# Exploring a nanobody's interface with a WD repeat protein

The target is a WD repeat-containing protein 54 beta-propeller domain-containing protein from Hemiselmis andersenii, possibly just one domain of it.

Target sequence: MRAPGECITAVRLRANLCIASTVLGKIFIFNVDSRAIIADIQAHARACAAIAIHPLNLVIASVSEDTHWVVWNLDRVEKQEIEAIASGTVKDKMLCGVSFTGERGKDLHLAAFDSEYIFHLEGDPVPG

Starting nanobody: QVQLVETGGGLVQTGGSLRLSCKASGRISSVLAFGWFRQAPGKERDFVAKIERIYGWTTYADSVKGRFTISRDNASNMVYLLMNNLKPEDTAVYYCAAEVPLYRGGRPGFEFAYWGQGTQVTVSS

Co-folded model of the target and the binder:
């Protein structure tokens, strides 16, 4: 049920994929039909506290207590090809929440421990 | 390999505006973000602004928020920094940079690994 030797912090499902994050900063991606791990990503230096799935694309965002957020393209995950396509940090903030928001998921909202404010990354207007 | 060339620096009076341009060429598909940095004489190089290549998300140093705007045109591989309400403390050499992933032991690091030659901005009293 859980990844060997690690506590799971978040689980998300899309199509046949189960995407799980851990206290050690890893992301595991499972095929739910075969129950096989198809990807093992050391995504963050500290706990990966949350994951969001993009509403329209096979893209996820991960956030960590290491103050970083990363966006991953999973289009070719079945071929074991995973690519970081955006990243950043919120200085001195341990991140604990993430969501794709806005029209067609163009924006990213981030939550941090000890903050009353949500951090908003506003994207380009989406064509058509 | 990514090449970056800045233009648009110059002399401007306090309160004035200036727009810097950066032409990117080479393996642009590997770039996560473009950034602007600046270095005043005798000081360390400081972050100014960055823009994510795909999504257009922007981040600014506190000292420039509300005055500077970073933008990009992916069709032409151009990056811009519009600087409004300039102050003498904005005087520096401004560098365009490109951020790429570096995978070490499977974990991505993200570094501004490619740099332009810089362009001088001088803000007079």

The site lies mostly on the target's strands, including Trp69 to Trp72, Ala84 to Ser87, Leu108 and Leu121, with loops contributing His44, Lys106 and Asp124. It offers hydrophobic side chains alongside backbone groups that can form hydrogen bonds. The nanobody meets it with all three binding loops (CDR1, CDR2 and CDR3) and its framework residue Arg72.

All structures and outcomes here are computed from models of the interface, not measured. Each design is compared with the template, the best design so far. Substitutions are always in the binder, and numbering runs sequentially along each chain, not by an antibody scheme.

## Design 1: Tyr55 to Lys and Arg107 to Ser

Tyr55 in CDR2 shares a backbone-to-backbone hydrogen bond with target Asp124, while Arg107 in CDR3 lies against target Gln42 through Ala45. What happens when they become lysine and serine, respectively?

Result: Predicted affinity falls sharply, and the model cannot place the nanobody reliably. This design alone cannot say which substitution is responsible.

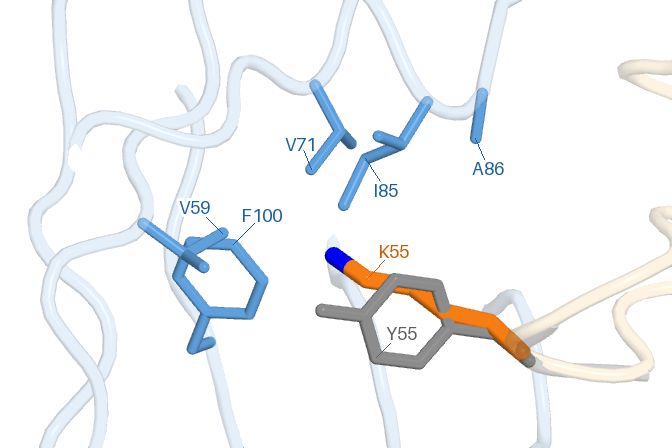
Tyr55 to Lys laid onto the earlier pose, with the old side chain gray, the new one orange and target residues, including Val71 and Ile85, blue. These views use one predicted model apiece and draw its polar contacts as dashes; the text counts only contacts that most of the models share.

## Design 2: Tyr103 to Asp

Tyr103 in CDR3 hydrogen-bonds to the backbone of target Ala84. Can a short, acidic aspartate take its place?

Result: The design underperforms badly in silico, with no trustworthy binding pose. Aspartate may lack the necessary reach, or its charge may be unwelcome near backbone carbonyls.

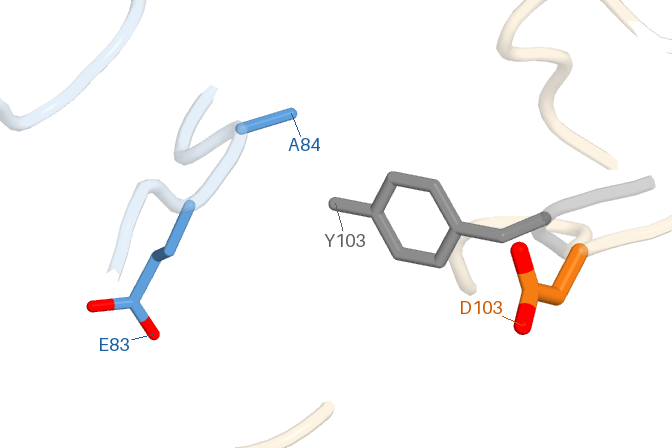
Tyr103 to Asp laid onto the earlier pose, beside target Glu83 and Ala84.

## Design 3: Glu52 to Met

Glu52 in CDR2 rests against target Ala86. Does nonpolar methionine suit that neighbor?

Result: This is a much poorer predicted binder, and its placement is uncertain. Despite the nonpolar contact, the position may need a polar tip.

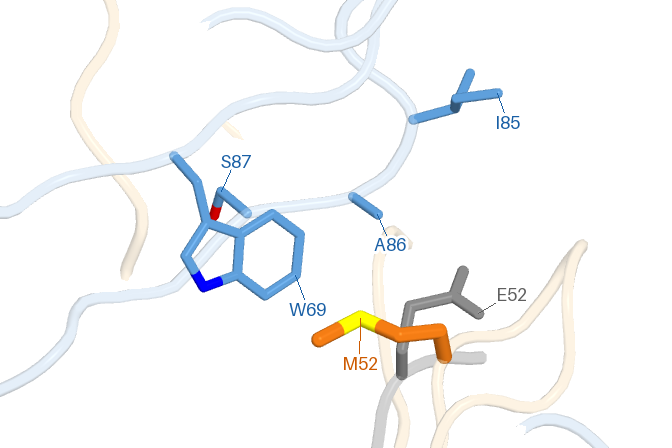
Glu52 to Met near target Trp69, Ala86 and Ser87.

## Design 4: Tyr55 to Phe

Tyr55 bonds to target Asp124 through its backbone. What does phenylalanine, the same ring without the hydroxyl, do here?

Result: Predicted affinity rises sharply, and this becomes the template. Phe55 nestles against target Val71, Ile85 and Ala86. Without a hydroxyl to strip of water, the ring probably enters this hydrophobic patch more easily.

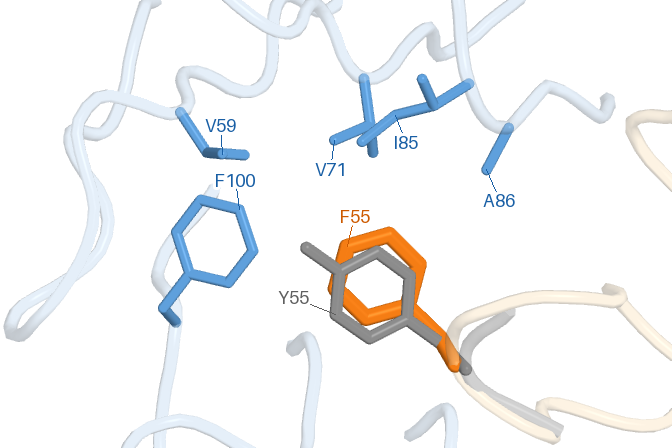
Tyr55 to Phe among target Val71, Ile85, Ala86 and Phe100.

## Design 5: Trp57 to Tyr

Trp57 in CDR2 contacts target Trp69, Val71, Phe100, Leu108, Leu121 and Glu122, and hydrogen-bonds to the backbone of target Lys106. How does the smaller tyrosine compare?

Result: The substitution is predicted to be strongly deleterious. No dependable pose emerges. A single ring likely cannot reproduce both the breadth of tryptophan's indole and its hydrogen-bond geometry.

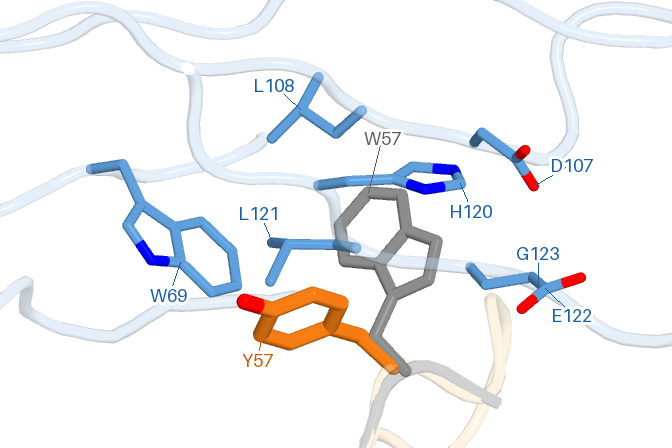
Trp57 to Tyr laid onto the earlier pose, near target Trp69, Leu108 and Leu121.

## Design 6: Ile54 to Ser

Ile54 in CDR2 leans on target Ile85. What follows from putting a small, polar serine there?

Result: The design is less likely to bind, by the model. Ser54 only grazes Ile85, although binder Phe55 gains contact with target Phe100. That gain apparently does not repay the lost packing between two isoleucines.

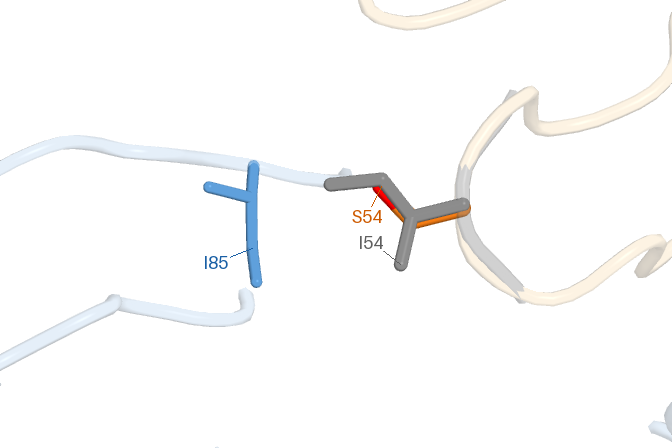
Ile54 to Ser beside target Ile85.

## Design 7: Glu52 to Asp and Glu111 to Gln

In the current template, Glu52 sits against target Trp69, while Glu111 in CDR3 has no consistent target partner. What if the first shortens to aspartate and the second becomes uncharged glutamine?

Result: The pair is predicted to be neutral, and the template stays. Asp52 brushes target Ile85 and Ala86, and Gln111 makes no lasting contact. Unless the effects cancel, glutamate's packing at position 52 seems to add little.

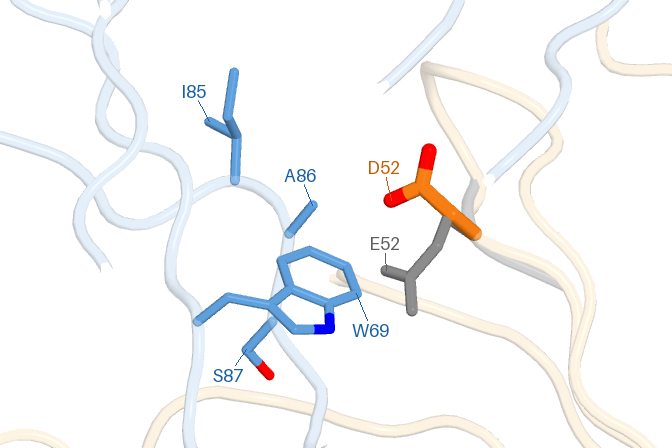
Glu52 to Asp near target Trp69, Ile85 and Ala86.

## Design 8: Glu52 to Gln

Glutamine matches the length of Glu52, which touches target Trp69, but ends in an uncharged amide. Does that difference matter?

Result: The design outperforms the template in silico and replaces it. Gln52 contacts target Trp69 and Ala86 and hydrogen-bonds to the backbone of target Ser87, while binder Trp57 picks up target Asp107. The amide probably helps because it stays polar, can donate a hydrogen bond and costs less to bury than a charge.

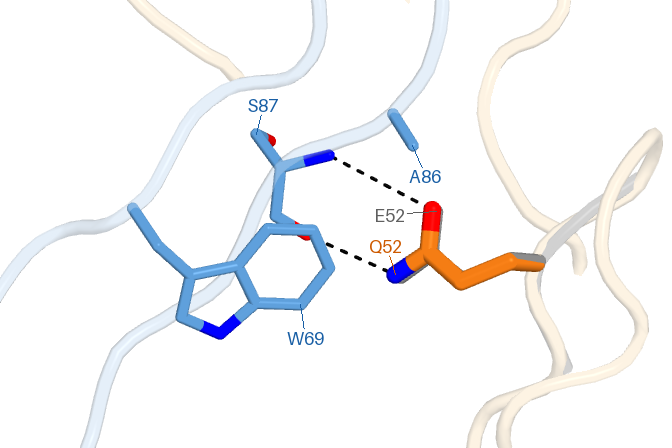
Glu52 to Gln with target Trp69, Ala86 and Ser87.

## Design 9: Ile54 to Ser alongside Gln52

Ile54 still rests on target Ile85. How does serine fare now that Gln52 is nearby in the loop?

Result: Predicted affinity falls again. As before, Ser54 scarcely reaches Ile85 and binder Phe55 gains target Phe100. The repeat suggests that hydrophobic bulk at position 54 matters with either neighbor.

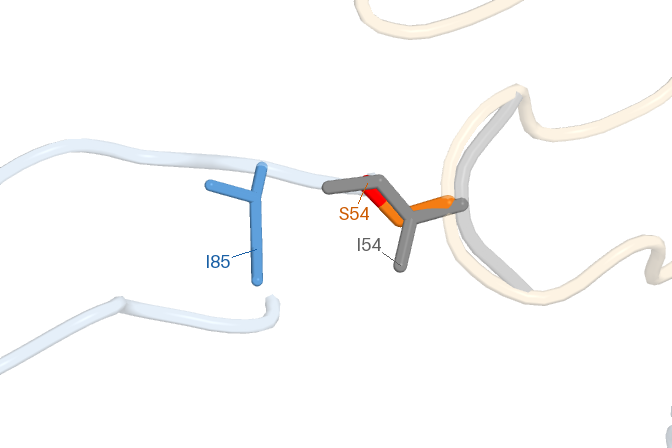
Ile54 to Ser next to target Ile85.

## Design 10: Phe55 to Arg

Phe55 covers target Val71, Ile85 and Ala86. What does a long, positively charged arginine make of this spot?

Result: By the model, the design is far less likely to bind, and its pose is unreliable. A charged group is probably costly to accommodate among these nonpolar side chains.

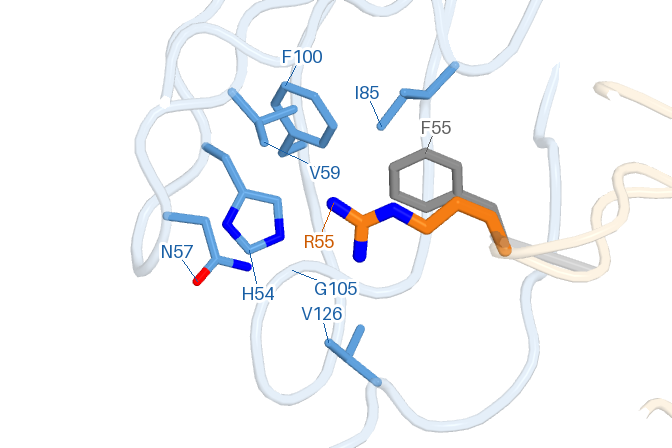
Phe55 to Arg near target Val59, Ile85 and Phe100.

## Design 11: Phe110 to Ser

Phe110 in CDR3 lies across target Val70, Ala84 and Ser87. What changes when its ring gives way to serine?

Result: Predicted affinity drops steeply. Ser110 keeps only a faint touch on Ser87. Binder Leu32 also loses target Ala86, and binder Arg107 loses target Ala43 and His44, so the ring may brace other parts of the interface.

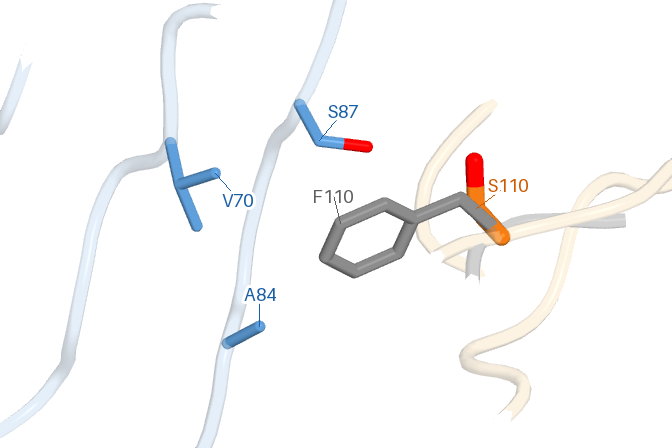
Phe110 to Ser with target Val70, Ala84 and Ser87.

## Design 12: Trp57 to Ser

Trp57 now spans target Trp69, Val71, Asp107, Leu108, Leu121 and Glu122, and still bonds to the target's Lys106 backbone. Can serine, a much smaller hydrogen-bond donor, serve here?

Result: It is a far poorer predicted binder, with no convincing pose. Together with the tyrosine variant, this suggests that the surface calls for the whole indole.

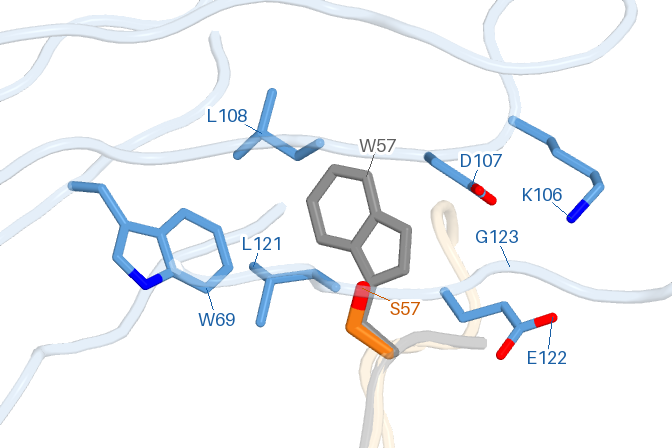
Trp57 to Ser laid onto the earlier pose, near target Trp69, Lys106 and Leu108.

## Design 13: Leu32 to Arg

Leu32 in CDR1 sits on the target strand at Ala84, Ile85 and Ala86. How does arginine behave there?

Result: The design underperforms by a wide margin in silico, and the model is unsure where it docks. Arginine is plausibly too long and too polar for this nonpolar stretch.

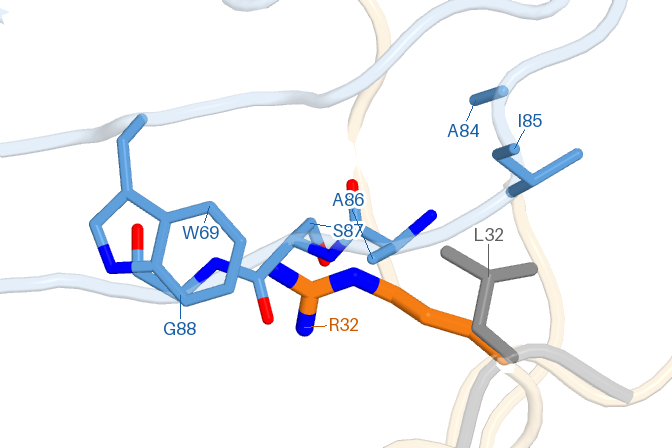
Leu32 to Arg laid onto the earlier pose, by target Trp69 and Ala84 through Gly88.

## Design 14: Leu32 to Ile and Gly109 to Ile

Leu32 touches target Ala84 through Ala86, whereas Gly109 in CDR3 has no stable target contact. What if both become isoleucine?

Result: The pair is predicted to be beneficial, and both substitutions enter the template. Ile32 contacts target Ile85 through Ser87, one step along the strand, while Ile109 finds no regular partner. Ile32 may fit better, or Ile109 may stiffen CDR3, but their contributions cannot be separated.

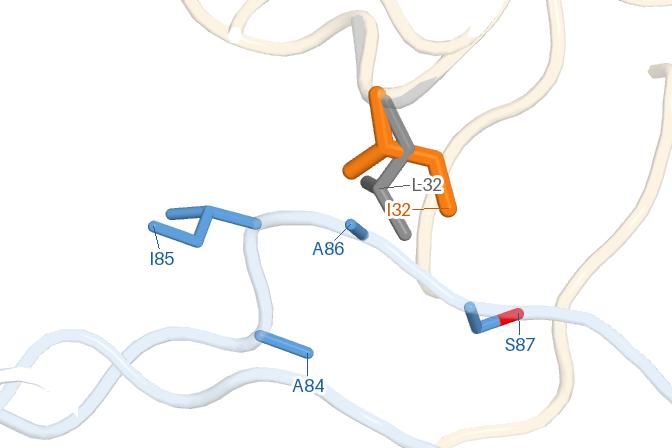
Leu32 to Ile along target Ala84 through Ser87.

## Design 15: Gly56 to Ile and Tyr103 to Asp

Gly56 in CDR2 skims target Glu122 and Asp124, and Tyr103 now lightly touches target Ile82 through Ala84. What do isoleucine at 56 and aspartate at 103 bring?

Result: Together they are predicted to be strongly deleterious. Ile56 presses on target Gly123 and Asp124, and Asp103 has no persistent contact. Binder Phe55 trades target Ala86 for Phe100, and binder Arg72 loses its salt bridge to target Asp124. Ile56 may crowd that bridge, but Asp103 alone lowers predicted affinity in design 2, so either could be responsible.

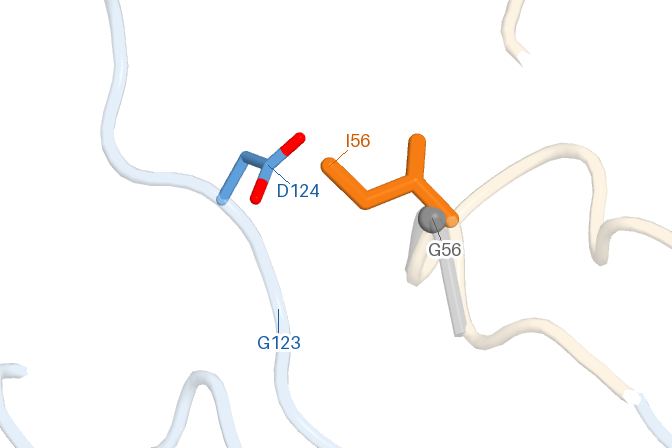
Gly56 to Ile beside target Gly123 and Asp124.

## Design 16: Phe55 to Asn

Phe55 remains against target Val71, Ile85 and Ala86. Is asparagine, polar but uncharged, a match for them?

Result: Predicted affinity falls a long way. Asn55 makes only glancing contact with target Ile85, Ala86, Gly123 and Asp124, and binder Trp57 loses target Asp107. Avoiding charge is apparently not enough, as the patch seems to want a sizable nonpolar group.

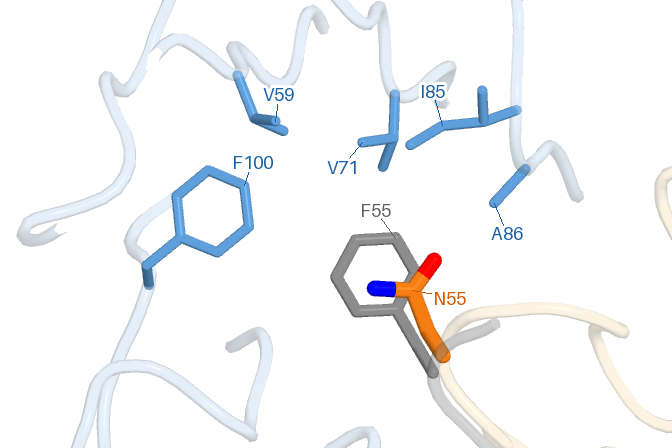
Phe55 to Asn among target Val71, Ile85 and Ala86.

## Design 17: Tyr103 to Trp

Tyr103 just reaches target Ile82, Glu83 and Ala84. What does tryptophan's larger ring system do?

Result: Predicted affinity is essentially unchanged, so the template keeps tyrosine. Trp103 settles against target Trp72, while binder Arg107 loses target Ala43 and His44. The gain and losses may offset each other.

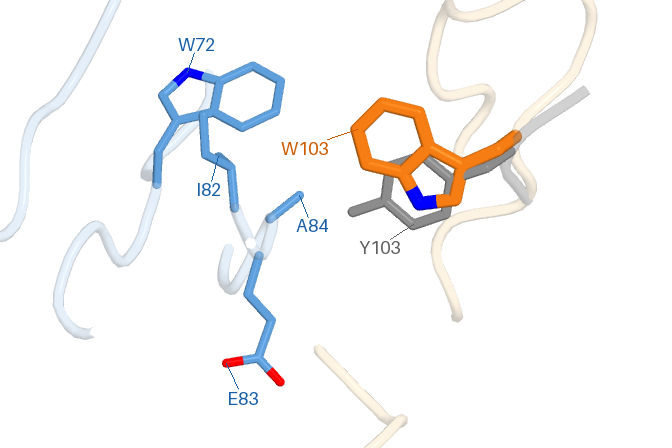
Tyr103 to Trp near target Trp72 and Ile82 through Ala84.

## Design 18: Arg107 to Gly

Arg107 stretches along target Gln42, Ala43, His44 and Ala45. What happens when glycine removes the side chain altogether?

Result: The substitution is predicted to be neutral and is not kept. Gly107 retains only a slight contact with Gln42. The lost contacts do not explain this outcome, though they may simply contribute little.

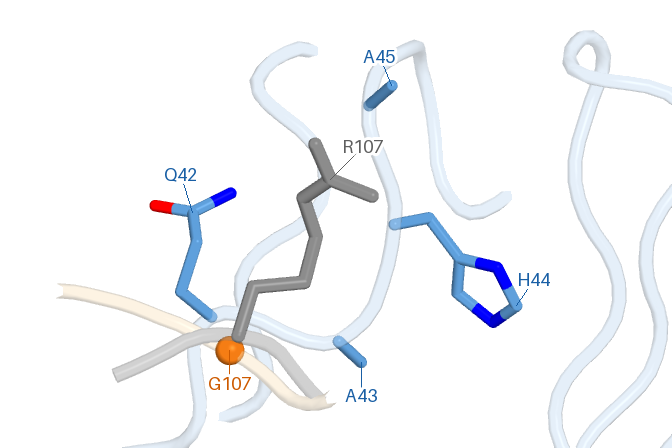
Arg107 to Gly beside target Gln42 through Ala45.

## The overall best: Leu32 to Ile, Glu52 to Gln, Tyr55 to Phe and Gly109 to Ile

Design 14 carries all four retained substitutions. It is a far better predicted binder than the starting nanobody, and its interface is modelled with confidence.

Final sequence: QVQLVETGGGLVQTGGSLRLSCKASGRISSVIAFGWFRQAPGKERDFVAKIQRIFGWTTYADSVKGRFTISRDNASNMVYLLMNNLKPEDTAVYYCAAEVPLYRGGRPIFEFAYWGQGTQVTVSS

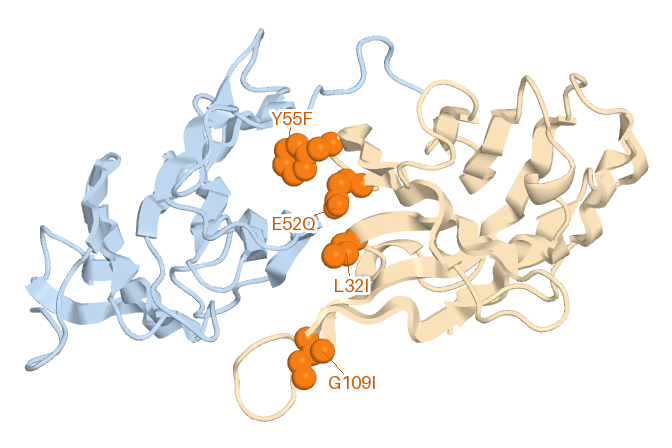
The whole final complex, with the target pale blue, the binder pale orange and the side chains that differ from the start as orange spheres.

## What this target wants from a binder

The predictions favor three aromatic anchors on the binder. Trp57 spreads over the surface around target Trp69, Leu108 and Leu121 and bonds to the target's Lys106 backbone. Phe55 covers target Val71, Ile85 and Ala86, and Phe110 lies over target Val70, Ala84 and Ser87. Branched hydrophobic side chains at binder positions 32 and 54 complete the packing around target Ile85.

At binder position 52, the model prefers an uncharged amide that reaches the backbone of target Ser87. Binder Lys50 bonds to that backbone too, and binder Arg72 pairs with target Asp124, though neither is tested by substitution. Binder position 103 accepts tyrosine or tryptophan, and position 107 can lose its side chain at little predicted cost.

In the binder, the predictions argue against shrinking Trp57, Phe110 or Ile54, and against arginine at 32, methionine at 52, aspartate at 103 or a polar side chain at 55. They favor broad nonpolar cover of the target's strands, with polar groups placed where they can meet its backbone.